Our starting design is an antibody Fv modelled against Darcynin 1, from Pseudomonadota. It sits mainly on its light chain (LC), whose first and third CDR loops lie along a target helix, with the heavy chain (HC) alongside. Every structure and binding effect we will discuss is computed, and nothing has been measured.

The target: MITVFVLLKTTREWLRLERSERNRIADTVLSTVLPDNKVTLRMFDAEAFTTKCTDVAMFEAEDMESFYFAIERLRDSELITKPYFEMVDIIPSLENGYKAFEKAS

The starting design: VH: EVQLVQSGAEVKKPGSSVKVSCKASGGTNLNSEISWVRQAPGQGLEWMGVIAYIEMKTDYAQKFQGRVTITADESTSTAYMELSSLRSEDTAVYYCARLDMNFFLYEFDYWGQGTLVTVSS VL: NFMLTQPHSVSESPGKTVTISCTRSSGLFRWYDHQWYQQRPGSAPTTVIYRGNEKSSGVPDRFSGSIDSSSNSASLTISGLKTEDEADYYCQSNQIFSWDVVFGGGTKLTVL

A model of the two together, with the target as the first chain:
């Protein structure tokens, strides 16, 4: 199980959309990116706390291959290609990595 | 502990407006969002809209767009909901509820006691 | 936008198990968070389950939440049913790129 944080930033094209269109796009993109239960996604609003990004997408995936397929589907989706969001950074992480290292030492 | 205390019951005539207040106490969470949810007699819960204190950013349910205005006074930790052009079907209990963004949750973790608004001739 | 559909009422005897369903009309429950609220007559709602399966503080272990992906439904299960559980129950869910919040129509639980 791996956790990857993807930093996203809205574009002016996204900001011009009506709410109903944003919701329709979200459903379409989620069906494309998450076709099964191997990868899950949670979204976090970051706009109030940083200028680096507007949203943080937390992916939890069974393995790197599952995450890689999800991120490639995202890159090819309308969300990125229009563009509605820019992908700012991809941050792989290990929960409690320091504690695991200490136990192995 | 967070408490949400709402203004008292109101009786209004059709065509008028009502403004309900919701004061938060015991909370210092700067990232709180306040939603308004109403419940007509014998009916279910209906989300009306939300305000985020930090940006004073609002969003409204499509059904209420143009009739509802949600505002807040950060200095007093008080949110307000104003509903205009009242009709008899607007008779309901109006709740304020807090959405806690700091924990990355989309739940209403604290509710006000409710304010009964009766619209009658 | 989407709708959440609940049965109008359910009833069961004390000590038994009841399940209240909630079906989402568009988008999968597994893509979004959902919550369950309890409301007794004359009172504001209170959270019993958040994020699909997490119990709020003070909620008995006999309350649980689950998702059935094949039917795209969420369920609130109450085992060891008590008369104090008699209340209205609402499911609630959201979207990820907007502040849209939707409640189900509510289910009246009667404990006979």
């Amino acid at each position: 199980m791996i956790t990857v944080f993807v930093l996203l930033k809205t574009t002016r094209e996204w900001l011009r959309l009506e709410r109903s269109e944003r919701n329709r796009i979200a459903d379409t993109v989620l069906s494309t990116v998450l076709p099964d239960n191997k990868v899950t996604l949670r979204m976090f609003d970051a706009e109030a706390f940083t200028t680096k990004c507007t949203d943080v997408a937390m992916f939890e995936a069974e393995d790197m291959e599952s995450f890689y397929f999800a991120i490639e589907r995202l890159r090819d989706s309308e969300l990125i290609t229009k563009p509605y969001f820019e992908m700012v950074d991809i941050i792989p992480s290990l929960e409690n990595g320091y504690k695991a290292f200490e136990k192995a030492s | 502990e967070v408490q949400l205390v709402q203004s008292g019951a109101e009786v209004k005539k059709p065509g008028s407006s009502v403004k309900v207040s919701c004061k938060a106490s015991g909370g210092t969470n700067l990232n709180s969002e306040i939603s308004w949810v109403r419940q007509a007699p014998g009916q279910g819960l209906e989300w009306m809209g939300v305000i985020a204190y930090i940006e004073m950013k609002t969003d409204y349910a499509q059904k209420f767009q143009g009739r509802v205005t949600i505002t807040a006074d950060e200095s007093t930790s008080t949110a307000y909901m104003e509903l205009s052009s009242l009709r008899s079907e607007d008779t309901a209990v109006y709740y304020c509820a807090r959405l806690d963004m700091n924990f990355f949750l989309y739940e209403f973790d604290y509710w006000g006691q409710g304010t009964l608004v009766t619209v009658s001739s | 936008n989407f709708m959440l559909t609940q049965p109008h009422s359910v009833s069961e005897s004390p000590g038994k198990t009841v399940t209240i369903s909630c079906t989402r009309s568009s988008g999968l429950f597994r893509w979004y968070d959902h919550q369950w609220y309890q409301q007794r007559p004359g009172s504001a709602p209170t959270t019993v389950i958040y994020r699909g399966n997490e119990k709020s503080s003070g909620v008995p272990d006999r309350f649980s939440g689950s998702i059935d992906s094949s039917s795209n439904s969420a369920s609130l299960t109450i085992s060891g049913l008590k008369t104090e559980d008699e209340a209205d129950y609402y499911c609630q869910s959201n979207q990820i790129f907007s502040w849209d919040v939707v409640f189900g129509g509510g289910t009246k639980l009667t404990v006979l």

Numbering is sequential along each chain. LC Trp31, Tyr32, Ile96 and Phe97 cover a largely hydrophobic surface that includes target Trp14, Leu30, Leu34 and Met43. HC Asp59 and LC Asp100 form salt bridges with target Arg19, and several LC residues hydrogen-bond to target Asn23. Each candidate is compared with the parent sequence, the best design up to that point.

## Candidate 1: HC F104S and LC D100E

HC Phe104 rests against target Phe44, while LC Asp100 pairs with target Arg19 and hydrogen-bonds to target Asn23. With serine and glutamate in their places, the candidate scores about level with the parent sequence, which we keep. Serine still touches Phe44, and glutamate holds Asn23 but loses Arg19. That salt bridge seems dispensable here, perhaps because HC Asp59 supplies another.

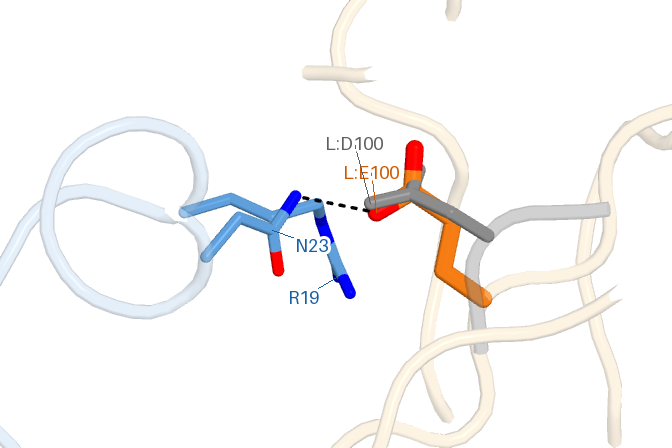
LC D100E near target Arg19 and Asn23, with the old side chain gray, the new one orange and target residues blue. These views use one predicted model apiece and draw its polar contacts as dashes; some don't hold up in repeat predictions, and the text doesn't count them.

## Candidate 2: HC F104T and LC R30L

Now HC Phe104, next to target Phe44, becomes threonine. Leucine replaces LC Arg30, which hydrogen-bonds to target Asn37 and the backbone of target Leu34 and Asp36. The pair is predicted to bind far worse, and no reliable pose emerges. Leucine's side chain cannot donate those bonds, a plausible cause, though the two changes are not separated.

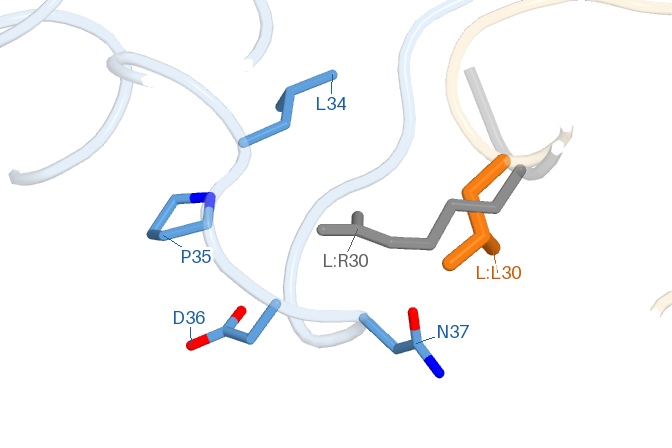
LC R30L beside target Leu34, Pro35, Asp36 and Asn37.

## Candidate 3: HC A52K

HC Ala52, in CDR-H2, has no consistent partner on the target. Lysine here is predicted to stabilize the complex, and we carry it forward. It forms a salt bridge with target Asp45, and LC Arg30 adds a bond to the backbone of target Pro35. The long, positive side chain probably helps by reaching a charge that alanine leaves unpaired.

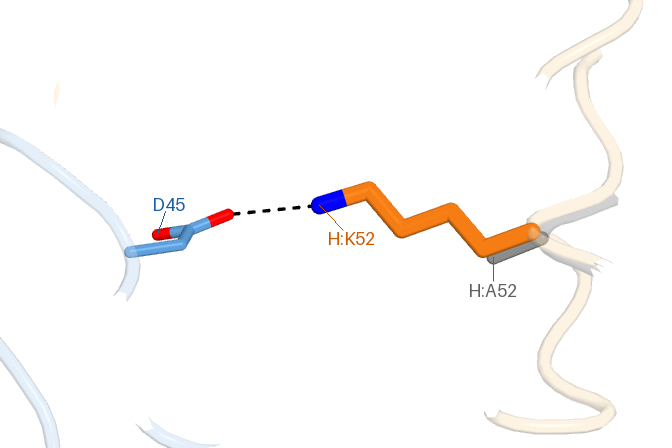
HC A52K with target Asp45.

## Candidate 4: HC D59G and LC D100L

These changes replace both aspartates that pair with target Arg19, in CDR-H2 and CDR-L3. The result is computed to be strongly unfavorable, and the antibody cannot be placed with confidence. Candidate 1 tolerates losing one bridge, so Arg19 may need at least one acidic partner.

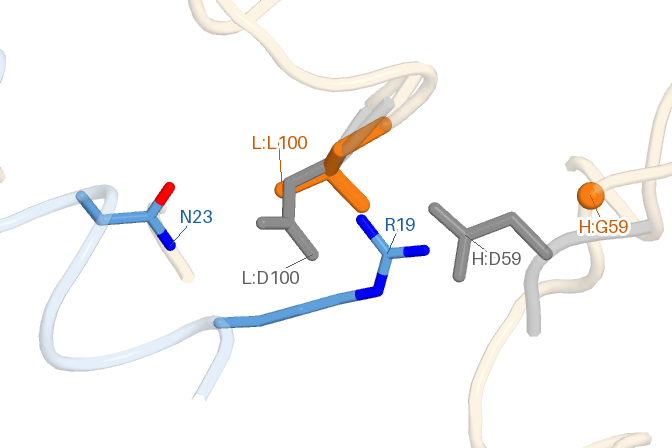
LC D100L and HC D59G around target Arg19 and Asn23.

## Candidate 5: LC Q95Y

LC Gln95, in CDR-L3, lies against target Asn23. The tyrosine version scores above the parent sequence and takes its place. Tyrosine meets the same residue, so the contacts offer no clear explanation, although a broad, rigid ring may fill the space better.

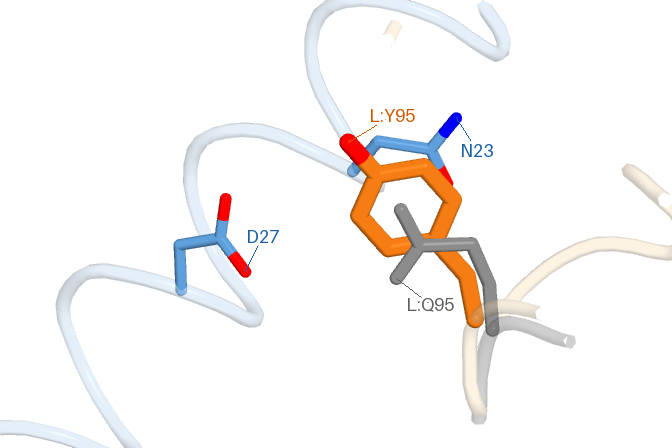
LC Q95Y near target Asn23 and Asp27.

## Candidate 6: LC Y32F

LC Tyr32, in CDR-L1, touches target Leu30 and hydrogen-bonds to target Asp27. Phenylalanine removes only its hydroxyl. This is predicted to destabilize the complex greatly, leaving no trustworthy pose. The hydroxyl's bond to Asp27 likely helps anchor the loop.

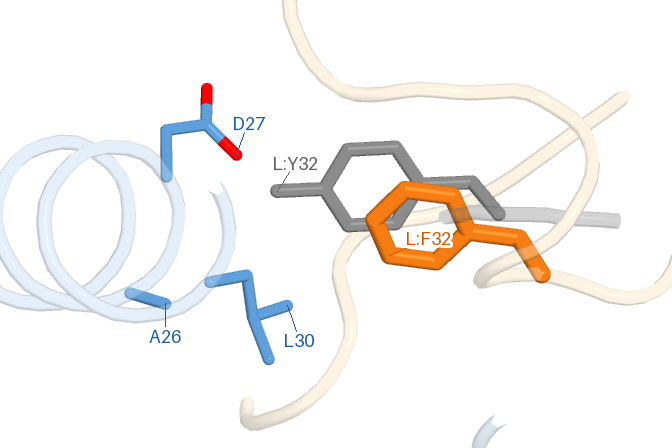
LC Y32F with target Ala26, Asp27 and Leu30.

## Candidate 7: LC D33E and LC W99N

LC Asp33, in CDR-L1, makes no lasting contact, and LC Trp99, in CDR-L3, only grazes target Asp45. Together the changes are predicted to bind better, and both enter the parent sequence. LC Glu33 forms a salt bridge with target Arg42, while LC Asn99 brushes target Arg19. HC Ile54 also meets target Ala48, and LC Tyr32 gains a bond to the backbone of target Asp27. Glutamate's extra reach is an appealing explanation, but either change could be responsible.

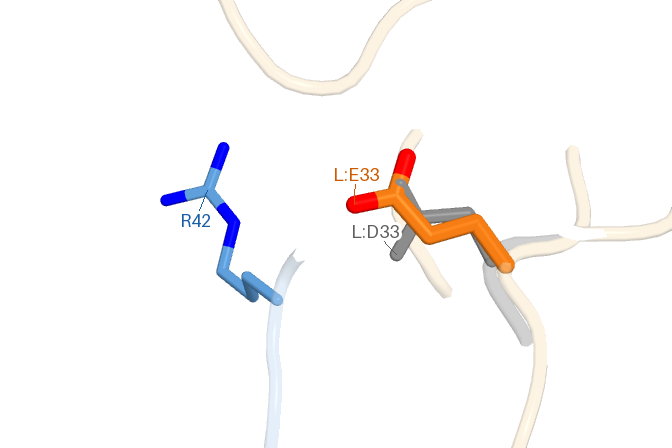
LC D33E with target Arg42.

## Candidate 8: LC R30N and LC Y95Q

Asparagine replaces LC Arg30, which bonds to the backbone of target Leu34, Pro35 and Asp36. LC Tyr95, against target Asn23, returns to glutamine. This candidate scores far below the parent sequence. Asparagine bonds to target Asn37 instead of that backbone, and glutamine still touches Asn23. Both probably contribute, since one gives up the backbone bonds and the other undoes a predicted gain.

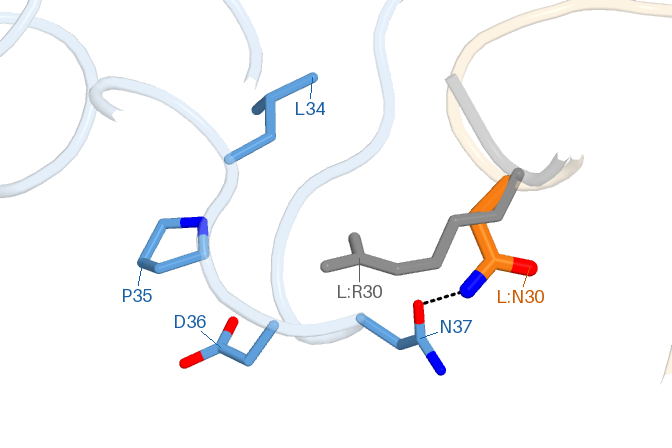
LC R30N beside target Leu34, Pro35, Asp36 and Asn37.

## Candidate 9: HC N102D and LC R51I

HC Asn102, in CDR-H3, has no regular target partner. LC Arg51, in CDR-L2, lies against target Arg42 despite their like charges. Aspartate and isoleucine here are computed to be highly unfavorable. Each only skims Arg42. A better charge match on paper may not repay the lost packing, but the contacts do not settle the cause.

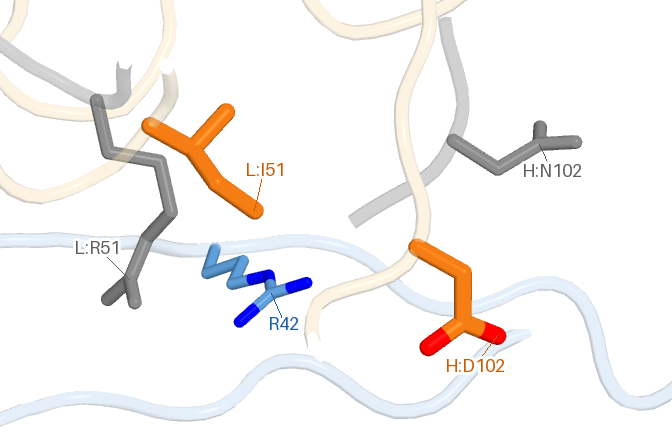
HC N102D and LC R51I near target Arg42, with the old binder laid onto the new pose.

## Candidate 10: LC S26Y

LC Ser26, in CDR-L1, makes only glancing contact with target Asp27. With tyrosine, the antibody is predicted to bind much worse. The new contact is just as marginal and does not explain the result; possibly the bulky ring disturbs the loop's shape.

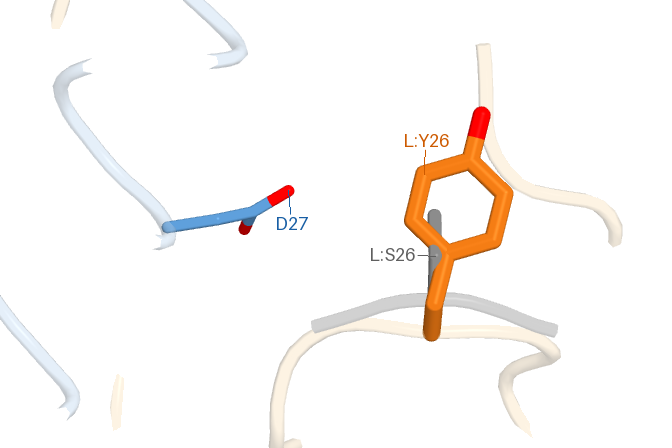
LC S26Y with target Asp27.

## Candidate 11: LC Y95N

Here LC Tyr95, resting on target Asn23, shrinks to asparagine. The change is predicted to destabilize the complex substantially. Asparagine still reaches Asn23, but LC Tyr32 loses its bond to the backbone of target Asp27. Both amides tried here trail tyrosine, suggesting that the ring supports the surrounding interface.

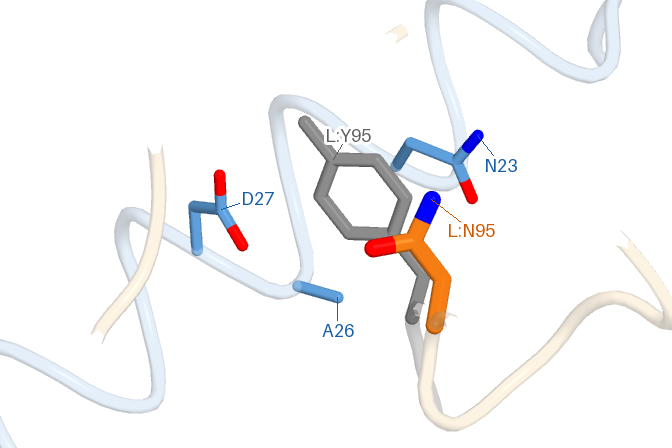
LC Y95N near target Asn23, Ala26 and Asp27.

## Candidate 12: LC S98E

LC Ser98, in CDR-L3, touches target Arg19 and hydrogen-bonds to target Asn23. Glutamate scores below the parent sequence. It contacts both residues and adds a salt bridge with target Arg22, but the hydrogen bond disappears. The new charge pair may be worth less than serine's compact fit.

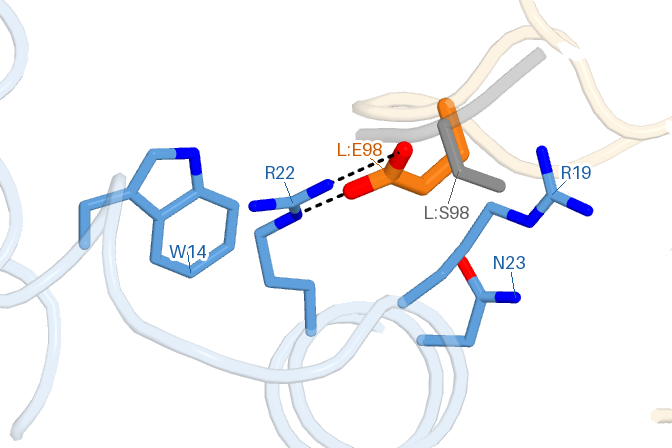
LC S98E among target Trp14, Arg19, Arg22 and Asn23.

## Candidate 13: HC F104W and LC R30I

In the current parent sequence, HC Phe104 has no persistent contact, while LC Arg30 holds the backbone of target Leu34 through Asp36. Tryptophan and isoleucine together are computed to be unfavorable. Tryptophan reaches target Phe44, but isoleucine merely brushes target Asn37. The lost backbone bonds likely outweigh any added packing.

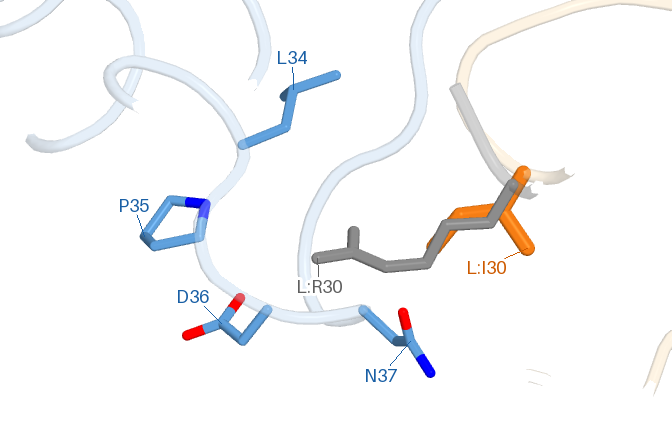
LC R30I beside target Leu34, Pro35, Asp36 and Asn37.

## Candidate 14: HC F103L

HC Phe103, in CDR-H3, does not consistently engage the target. Leucine leaves predicted binding essentially unchanged, and the parent sequence stays. Leucine finds no partner either, which probably explains the indifference.

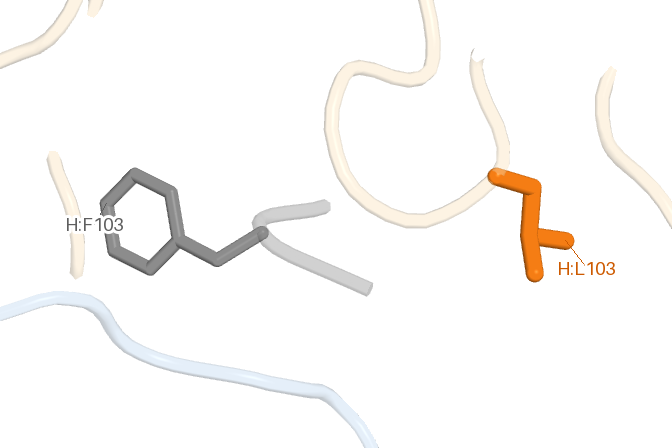
HC F103L, with the old binder laid onto the new pose and no target residue near enough to draw.

## Candidate 15: LC Y32F

We revisit LC Tyr32, which now touches target Ala26 and Leu30 and bonds to both the side chain and backbone of target Asp27. Phenylalanine is again predicted to bind far worse. The pose shifts, the ring moves to target Arg42, and LC Arg30 loses its bonds to target Leu34 and Pro35. New contacts form elsewhere but apparently cannot replace the hydroxyl's role in positioning the loop.

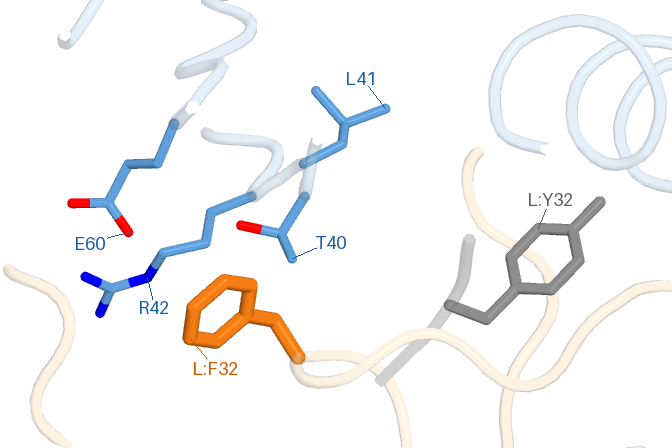
LC Y32F near target Thr40, Leu41, Arg42 and Glu60, with the old binder laid onto the new pose.

## What the predictions favor

The best design is candidate 7, carrying HC A52K and LC D33E, Q95Y and W99N. It scores far above the start, and its predicted interface is moderately confident.

Its sequence: VH: EVQLVQSGAEVKKPGSSVKVSCKASGGTNLNSEISWVRQAPGQGLEWMGVIKYIEMKTDYAQKFQGRVTITADESTSTAYMELSSLRSEDTAVYYCARLDMNFFLYEFDYWGQGTLVTVSS VL: NFMLTQPHSVSESPGKTVTISCTRSSGLFRWYEHQWYQQRPGSAPTTVIYRGNEKSSGVPDRFSGSIDSSSNSASLTISGLKTEDEADYYCQSNYIFSNDVVFGGGTKLTVL

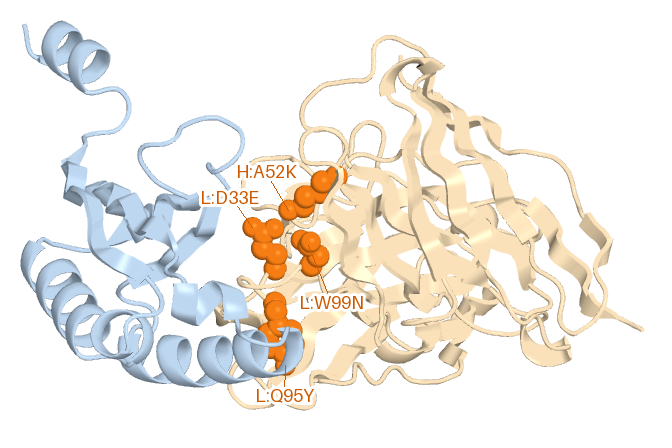
The whole final complex, with the target pale blue, the binder pale orange and side chains that differ from the start as orange spheres.

For this target, the predictions favor a hydrophobic center of LC Trp31, Ile96 and Phe97, although these positions are never varied. Around it they favor tyrosine at LC 32, whose hydroxyl meets target Asp27, tyrosine at LC 95, and serine at LC 98 for target Asn23. Arginine at LC 30 appears to suit the target's loop backbone, though it is only ever replaced alongside another change.

They also favor charges that reach their partners: lysine at HC 52 for target Asp45, an acidic partner for target Arg19 from HC 59 or LC 100, and probably glutamate at LC 33 for target Arg42. HC 103 and perhaps HC 104 look more permissive. The predictions argue against removing the LC Tyr32 hydroxyl, stripping both acids from target Arg19, putting a bulky ring at LC 26, or trading an existing fit for charge complementarity alone.